# Nanobody substitutions against a BrnT family toxin

The target was a bacterial BrnT family toxin: MEFDWDEGNRHKNLRHGVHDWEIEEAFGGDSSTRPAASHSRFEEERFVIFGRARTSGKYLRIVYTVREIGGHRFIRPISAVEMRQREKRRYRRRQ

The starting nanobody, numbered sequentially like the target: QVQLVESGGGLVQAGGSLRLSCAASGFTFSILNMYWYRQAPGKEREWVAAISYSTGHTRYADSVKGRFTISRDNAKNTVYLQMNSLKPEDTAVYYCNVVAMGDFGTSTDYWGQGTQVTVSA

Computed backbone of the complex, before any changes:
Amino acid sequence: MEFDWDEGNRHKNLRHGVHDWEIEEAFGGDSSTRPAASHSRFEEERFVIFGRARTSGKYLRIVYTVREIGGHRFIRPISAVEMRQREKRRYRRRQ
Amino acid sequence: QVQLVESGGGLVQAGGSLRLSCAASGFTFSILNMYWYRQAPGKEREWVAAISYSTGHTRYADSVKGRFTISRDNAKNTVYLQMNSLKPEDTAVYYCNVVAMGDFGTSTDYWGQGTQVTVSA
């Protein structure tokens, strides 16, 4: 899977102190994914990943969806923030 | 099945240049990120450079900024490290690392065998 970045989501998470490349790193390595609640049945299915940006060290909570473009699936990040302390403790315990 | 083939290492005088290559093959998954690491004798392995497969964004360790350039050719699944202005402290085994995502959202690190770079004073 590759990442789907466009004007709708590129650099959007800088307001949370998170670079797009940090989001990409959080998908590689020791990460965990779960479905996120959908607002309605007409919304795209969302997922949450908890992962660590390897080169900056940030612990990230990322909401994303999967898009199909030309028969290929892409990861589309929607939002990213640093983990809350409770989330970080749980993530670290899993290690 | 998955293979990483590193090349381009060798002996060079301080101030010289080398270009490392890492060809990746056998993947049935999309590559997420590509990295170079190095390990000098008696030291821990350290990160050197990273490139995003999809966007081409690059990042560098402070010790190599301005001297090293990571690049890739996605058609060949190959990552490169151009090393200029080499110093004796750059002497190390250089490792290619590729992170790929599988069908079920799991990711895996793949490592090359390493290529020796020796920079003489």

All structures and binding effects described here were computed, not observed.

1. The Y35W/S52R/S54I/V99F substitutions were predicted to compromise affinity severely. In the starting design, CDR1 residue Y35 lay against target R54, the CDR2 serines hydrogen-bonded to target E24, and CDR3 residue V99 rested on target G28. The variant could not be placed reliably. Four enlarged side chains may have crowded the interface, and the starting sequence remained the working design.

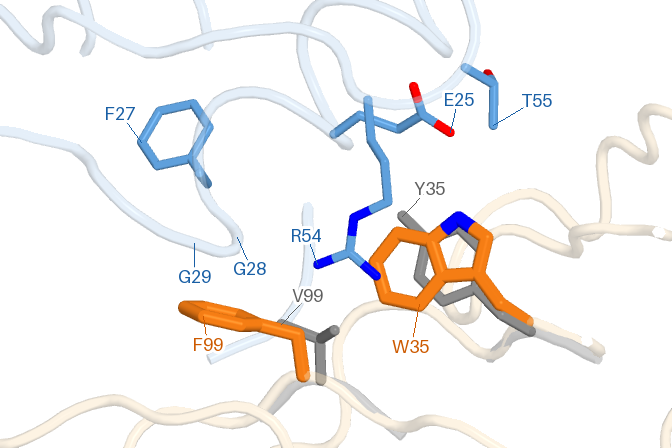
Y35W/V99F on the earlier pose near target E25, G28 and R54, with old side chains gray, new ones orange and target residues blue. Here and below, any dashes link polar atoms that lie close in one sampled model; the discussion ignores those that don't recur across predictions.

2. With Y53T/V99D, the binder was expected to bind far more weakly than the working design, and its position became uncertain. CDR2 residue Y53 had only grazed target E2. V99D put a carboxylate against the target helix at G28, where shedding its water would probably be costly.

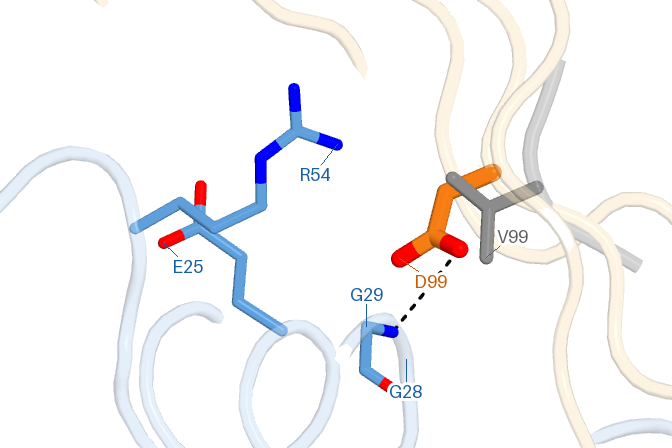
V99D near target E25, G28 and R54.

3. Engineering in S30F/T55A/M101L/D109H made the binder a much looser partner in the prediction. S30 had hydrogen-bonded to the backbone of target M1, and binder T55 had touched target W5. In CDR3, M101 had lain against target F27 and I75, while D109 formed a salt bridge with target R54. No dependable complex emerged, possibly because both polar anchors were removed.

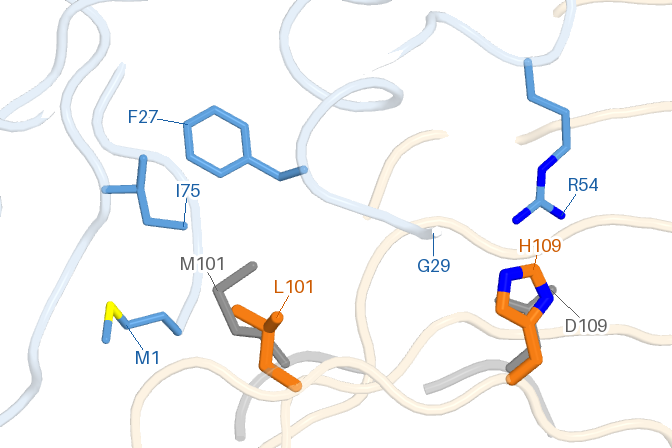
M101L/D109H on the earlier pose near target F27, R54 and I75.

4. The computed outcome of R59V/D109F was a large loss of engagement, with no clear binding mode. R59 in CDR2 had stretched along target W21 and paired with target E25. Neutral replacements could preserve neither that salt bridge nor the one from D109 to target R54.

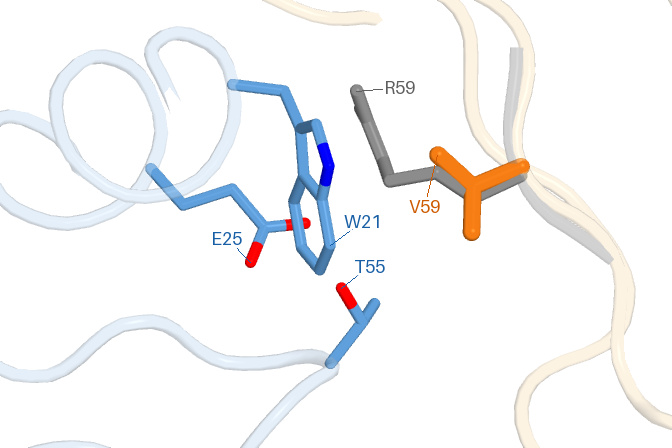
R59V on the earlier pose near target W21, E25 and T55.

5. The R59S/V99I substitutions sharply reduced predicted affinity and left the docking unresolved. Serine lacked the reach and charge that arginine had offered target W21 and E25. Isoleucine added just one carbon over target G28, but its effect could not be separated from that of R59S.

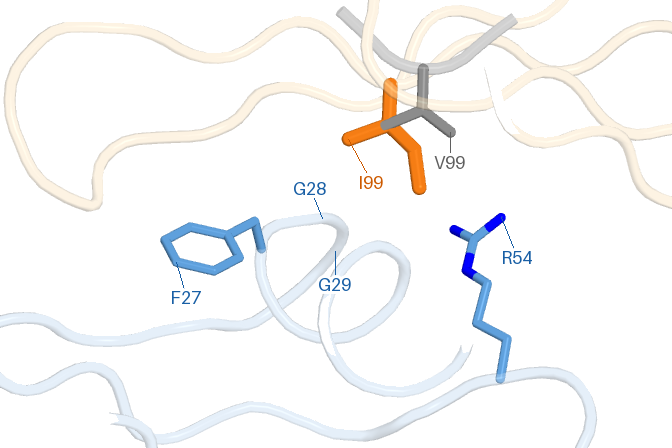
V99I near target F27, G28 and G29.

6. With L32I/G102S, the binder was predicted to bind more strongly than the working design, and replaced it. In CDR1, L32 had contacted target F3 and F27, whereas I32 kept only F3. CDR3 position 102, previously without a steady contact, now formed a backbone-to-backbone hydrogen bond with target M1, as did its neighbor M101. Binder S30 lost its own bond to that residue, while Y35 gained contact with target E25 and T55. Serine is less flexible than glycine and may have steadied the loop, although neither substitution was tested alone.

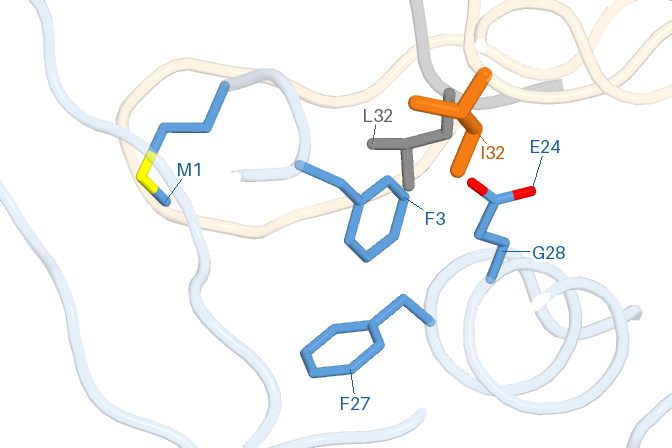
L32I near target M1, F3 and F27.

7. Introducing R59A/F104E gave a far looser modelled partner, with no trustworthy placement. Besides engaging target W21 and E25, R59 had by now hydrogen-bonded to target T55, and alanine could replace little of this. F104 in CDR3 had only brushed target M1, so the arginine seemed the likelier cause.

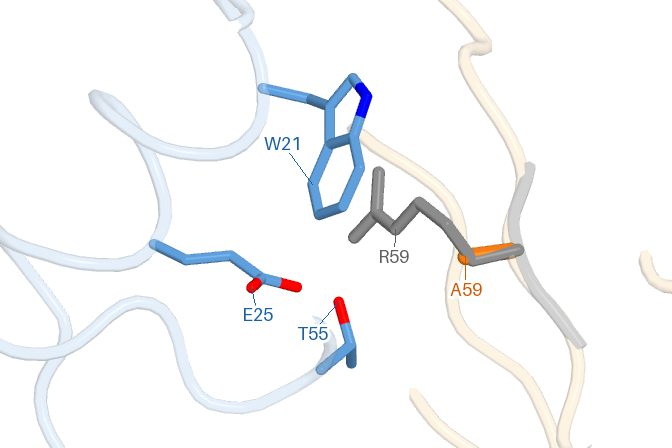
R59A on the earlier pose near target W21, E25 and T55.

8. The predicted outcome of Y35K/S54A/R59K/G105N was a steep loss, and no convincing complex formed. Y35 had hydrogen-bonded to target E25 and lain against target R54 and T55, so lysine brought a positive charge near an arginine. S54A removed a hydroxyl bonded to target E24. R59K kept the charge but lost the flat guanidinium group, and G105 in CDR3 had scarcely met target M1.

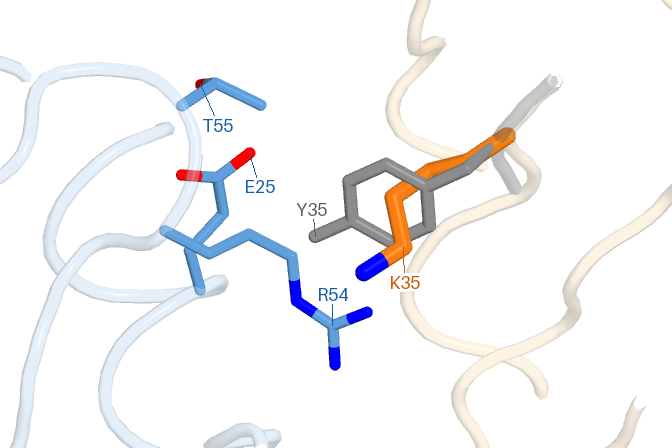
Y35K on the earlier pose near target E25, R54 and T55.

9. The S30V/R59S/D103L/S107Q substitutions greatly weakened computed affinity, leaving the orientation in doubt. S30 had touched target E2, and R59S again removed the partner of target E25. In CDR3, D103 had bonded to target R73 through its backbone, while S107 sat on target G28 and bonded to the backbone of target F27. Glutamine may have been too long for that close approach.

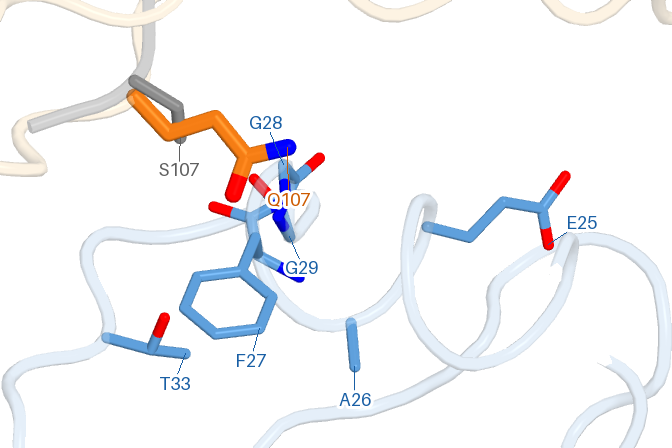
S107Q on the earlier pose near target F27, G28 and G29.

10. With R59T/D103W, the binder was expected to bind much more weakly than the working design and could not be positioned with confidence. Threonine offered target E25 no countercharge. Tryptophan could in principle keep the backbone bond at position 103, but it replaced an acid with a bulky ring beside target R73.

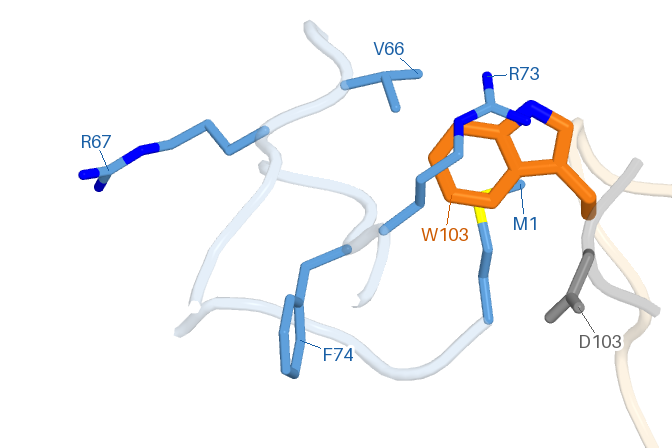
D103W on the earlier pose near target M1, R67 and R73.

11. Building in I32H/T55K produced a much looser predicted partner without a well-defined complex. I32 had lain against target F3, a nonpolar contact probably less suited to histidine. Binder T55 had lightly touched target R10 and E24, so lysine could have met either repulsion or attraction.

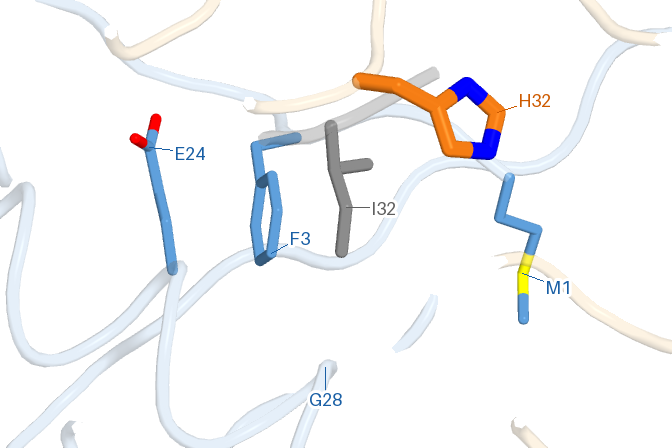
I32H on the earlier pose near target M1, F3 and E24.

12. The modelled outcome of S54N/S107H was a major loss, with the binding mode undetermined. The serines had hydrogen-bonded to target E24 and the backbone of target F27, respectively. Both replacements could still form hydrogen bonds, but their different shapes may have spoiled the geometry.

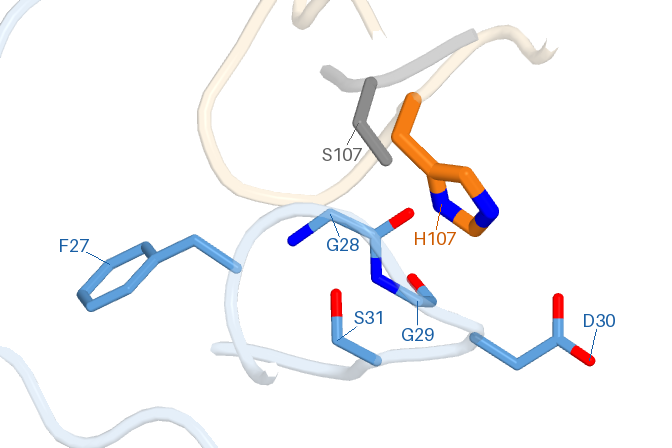
S107H near target F27, G28 and G29.

13. The S30G/Y35F/A50V/R59K substitutions were predicted to impair affinity heavily, and no reliable arrangement was found. S30G removed a side chain near target E2, and A50V added bulk where CDR2 had just reached target E25 and T55. Y35F deleted the hydroxyl that bonded to target E25, while R59K altered the salt bridge to it. Disturbing both partners of this glutamate may have been decisive.

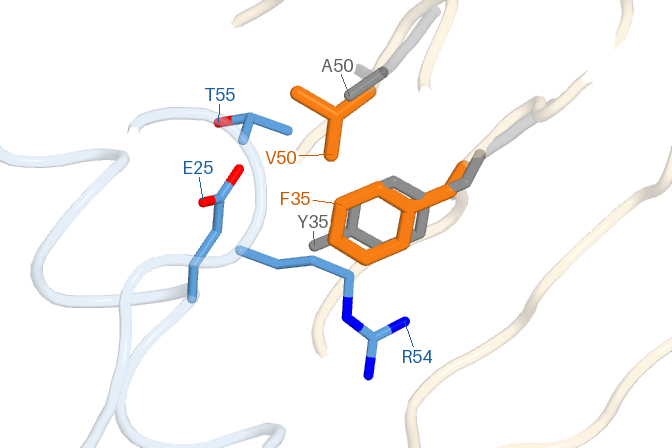
Y35F/A50V near target E25, R54 and T55.

14. With I32L/Y35E/S52T/S54D, the binder was computed to bind far more weakly than the working design, and its docking was ambiguous. I32L restored the original leucine beside target F3, and S52T added a methyl group at a hydrogen bond to target E24. Y35E and S54D replaced donors to target E25 and E24 with acids, which plausibly repelled them.

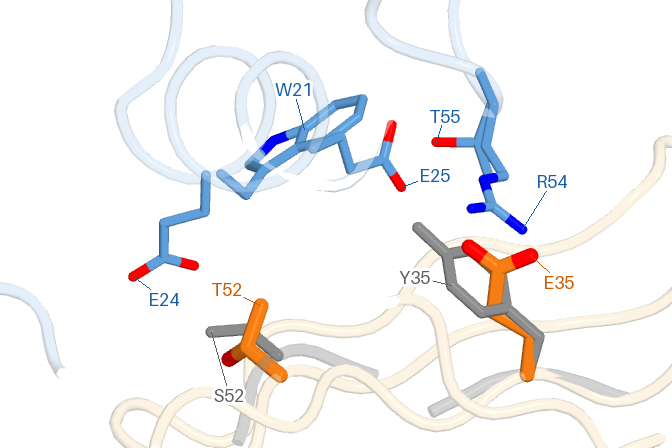
Y35E/S52T on the earlier pose near target E24, E25 and R54.

15. Engineering in N33L/D103E gave a tighter predicted partner, which became the working design. CDR1 residue N33 had hydrogen-bonded to the backbone of target E24. Leucine instead nestled against target E24 and E25, presumably covering their nonpolar carbons. E103 retained the backbone bond to target R73, and M101 gained contact with target F3. Better packing may have outweighed the lost bond, though the substitutions were not separated.

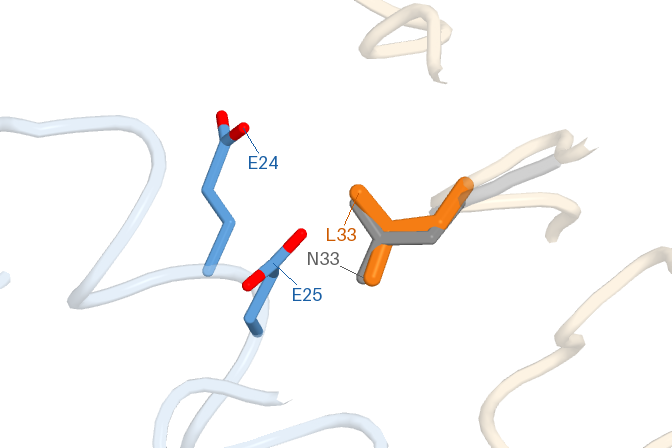
N33L near target E24 and E25.

16. The predicted outcome of M34L/Y53K/S54R/G105L was an improvement, and all four were retained. Y53 had lacked a steady contact, whereas K53 formed a salt bridge with target E2. S54 had by then only skimmed target W5 and E24, but arginine lay along W5 and hydrogen-bonded to the backbones of target F3 and W5. L105 reached target M1, Y64 and I75, a largely nonpolar patch that glycine could not fill. CDR1 position 34 had no steady contact before or after.

Elsewhere, E103 gained a salt bridge with target R73, binder T55 touched target W5 again, and the bond to target M1 lost by S102 was offset by one regained by S30. The gain could not be assigned to any single substitution.

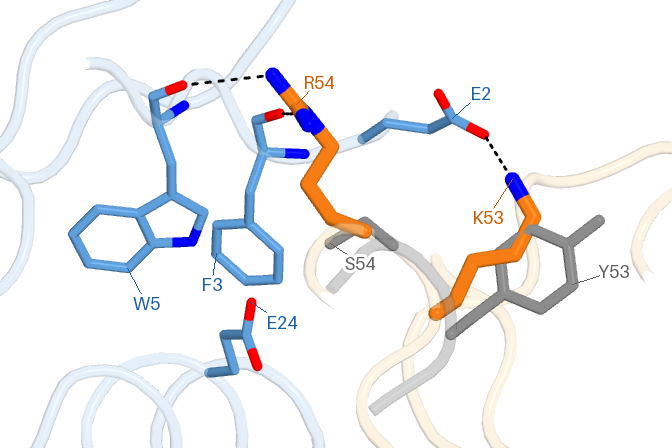
S54R/Y53K near target E2, F3 and W5.

Design 16 was the best overall, with a confidently modelled interface and far better predicted binding than the start. It combined the substitutions of designs 6, 15 and 16: QVQLVESGGGLVQAGGSLRLSCAASGFTFSIILLYWYRQAPGKEREWVAAISKRTGHTRYADSVKGRFTISRDNAKNTVYLQMNSLKPEDTAVYYCNVVAMSEFLTSTDYWGQGTQVTVSA

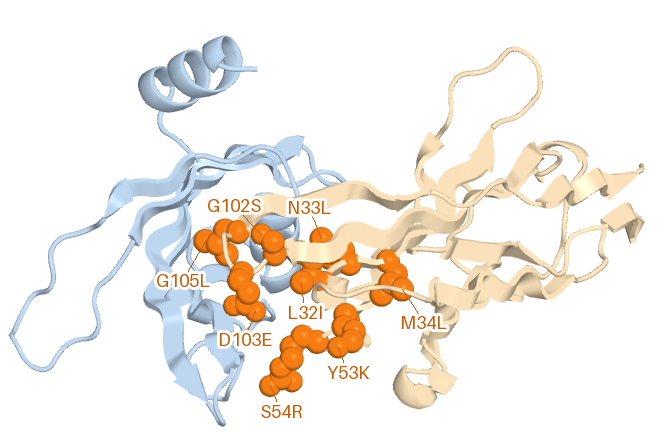
The final complex, with the target pale blue, the binder pale orange and side chains differing from the start as orange spheres.

Against the target helix, the predictions favored binder S52 bonded to E24, Y35 and R59 engaging E25, and L33 covering both acids, with compact V99 and S107 over target G28. Target R54 was met by binder N97 and D109, and target R73 by an acid at 103. The target's N-terminal segment suited an aliphatic residue at 32, long basic side chains at 53 and 54, and hydrogen bonds to its backbone. Nonpolar M101 and L105 covered the patch around target I75.

The predictions disfavored designs that replaced Y35, R59, V99, S107 or D109, or placed acids against target E24 and E25. Because every design changed several positions, these preferences remained inferences about combinations.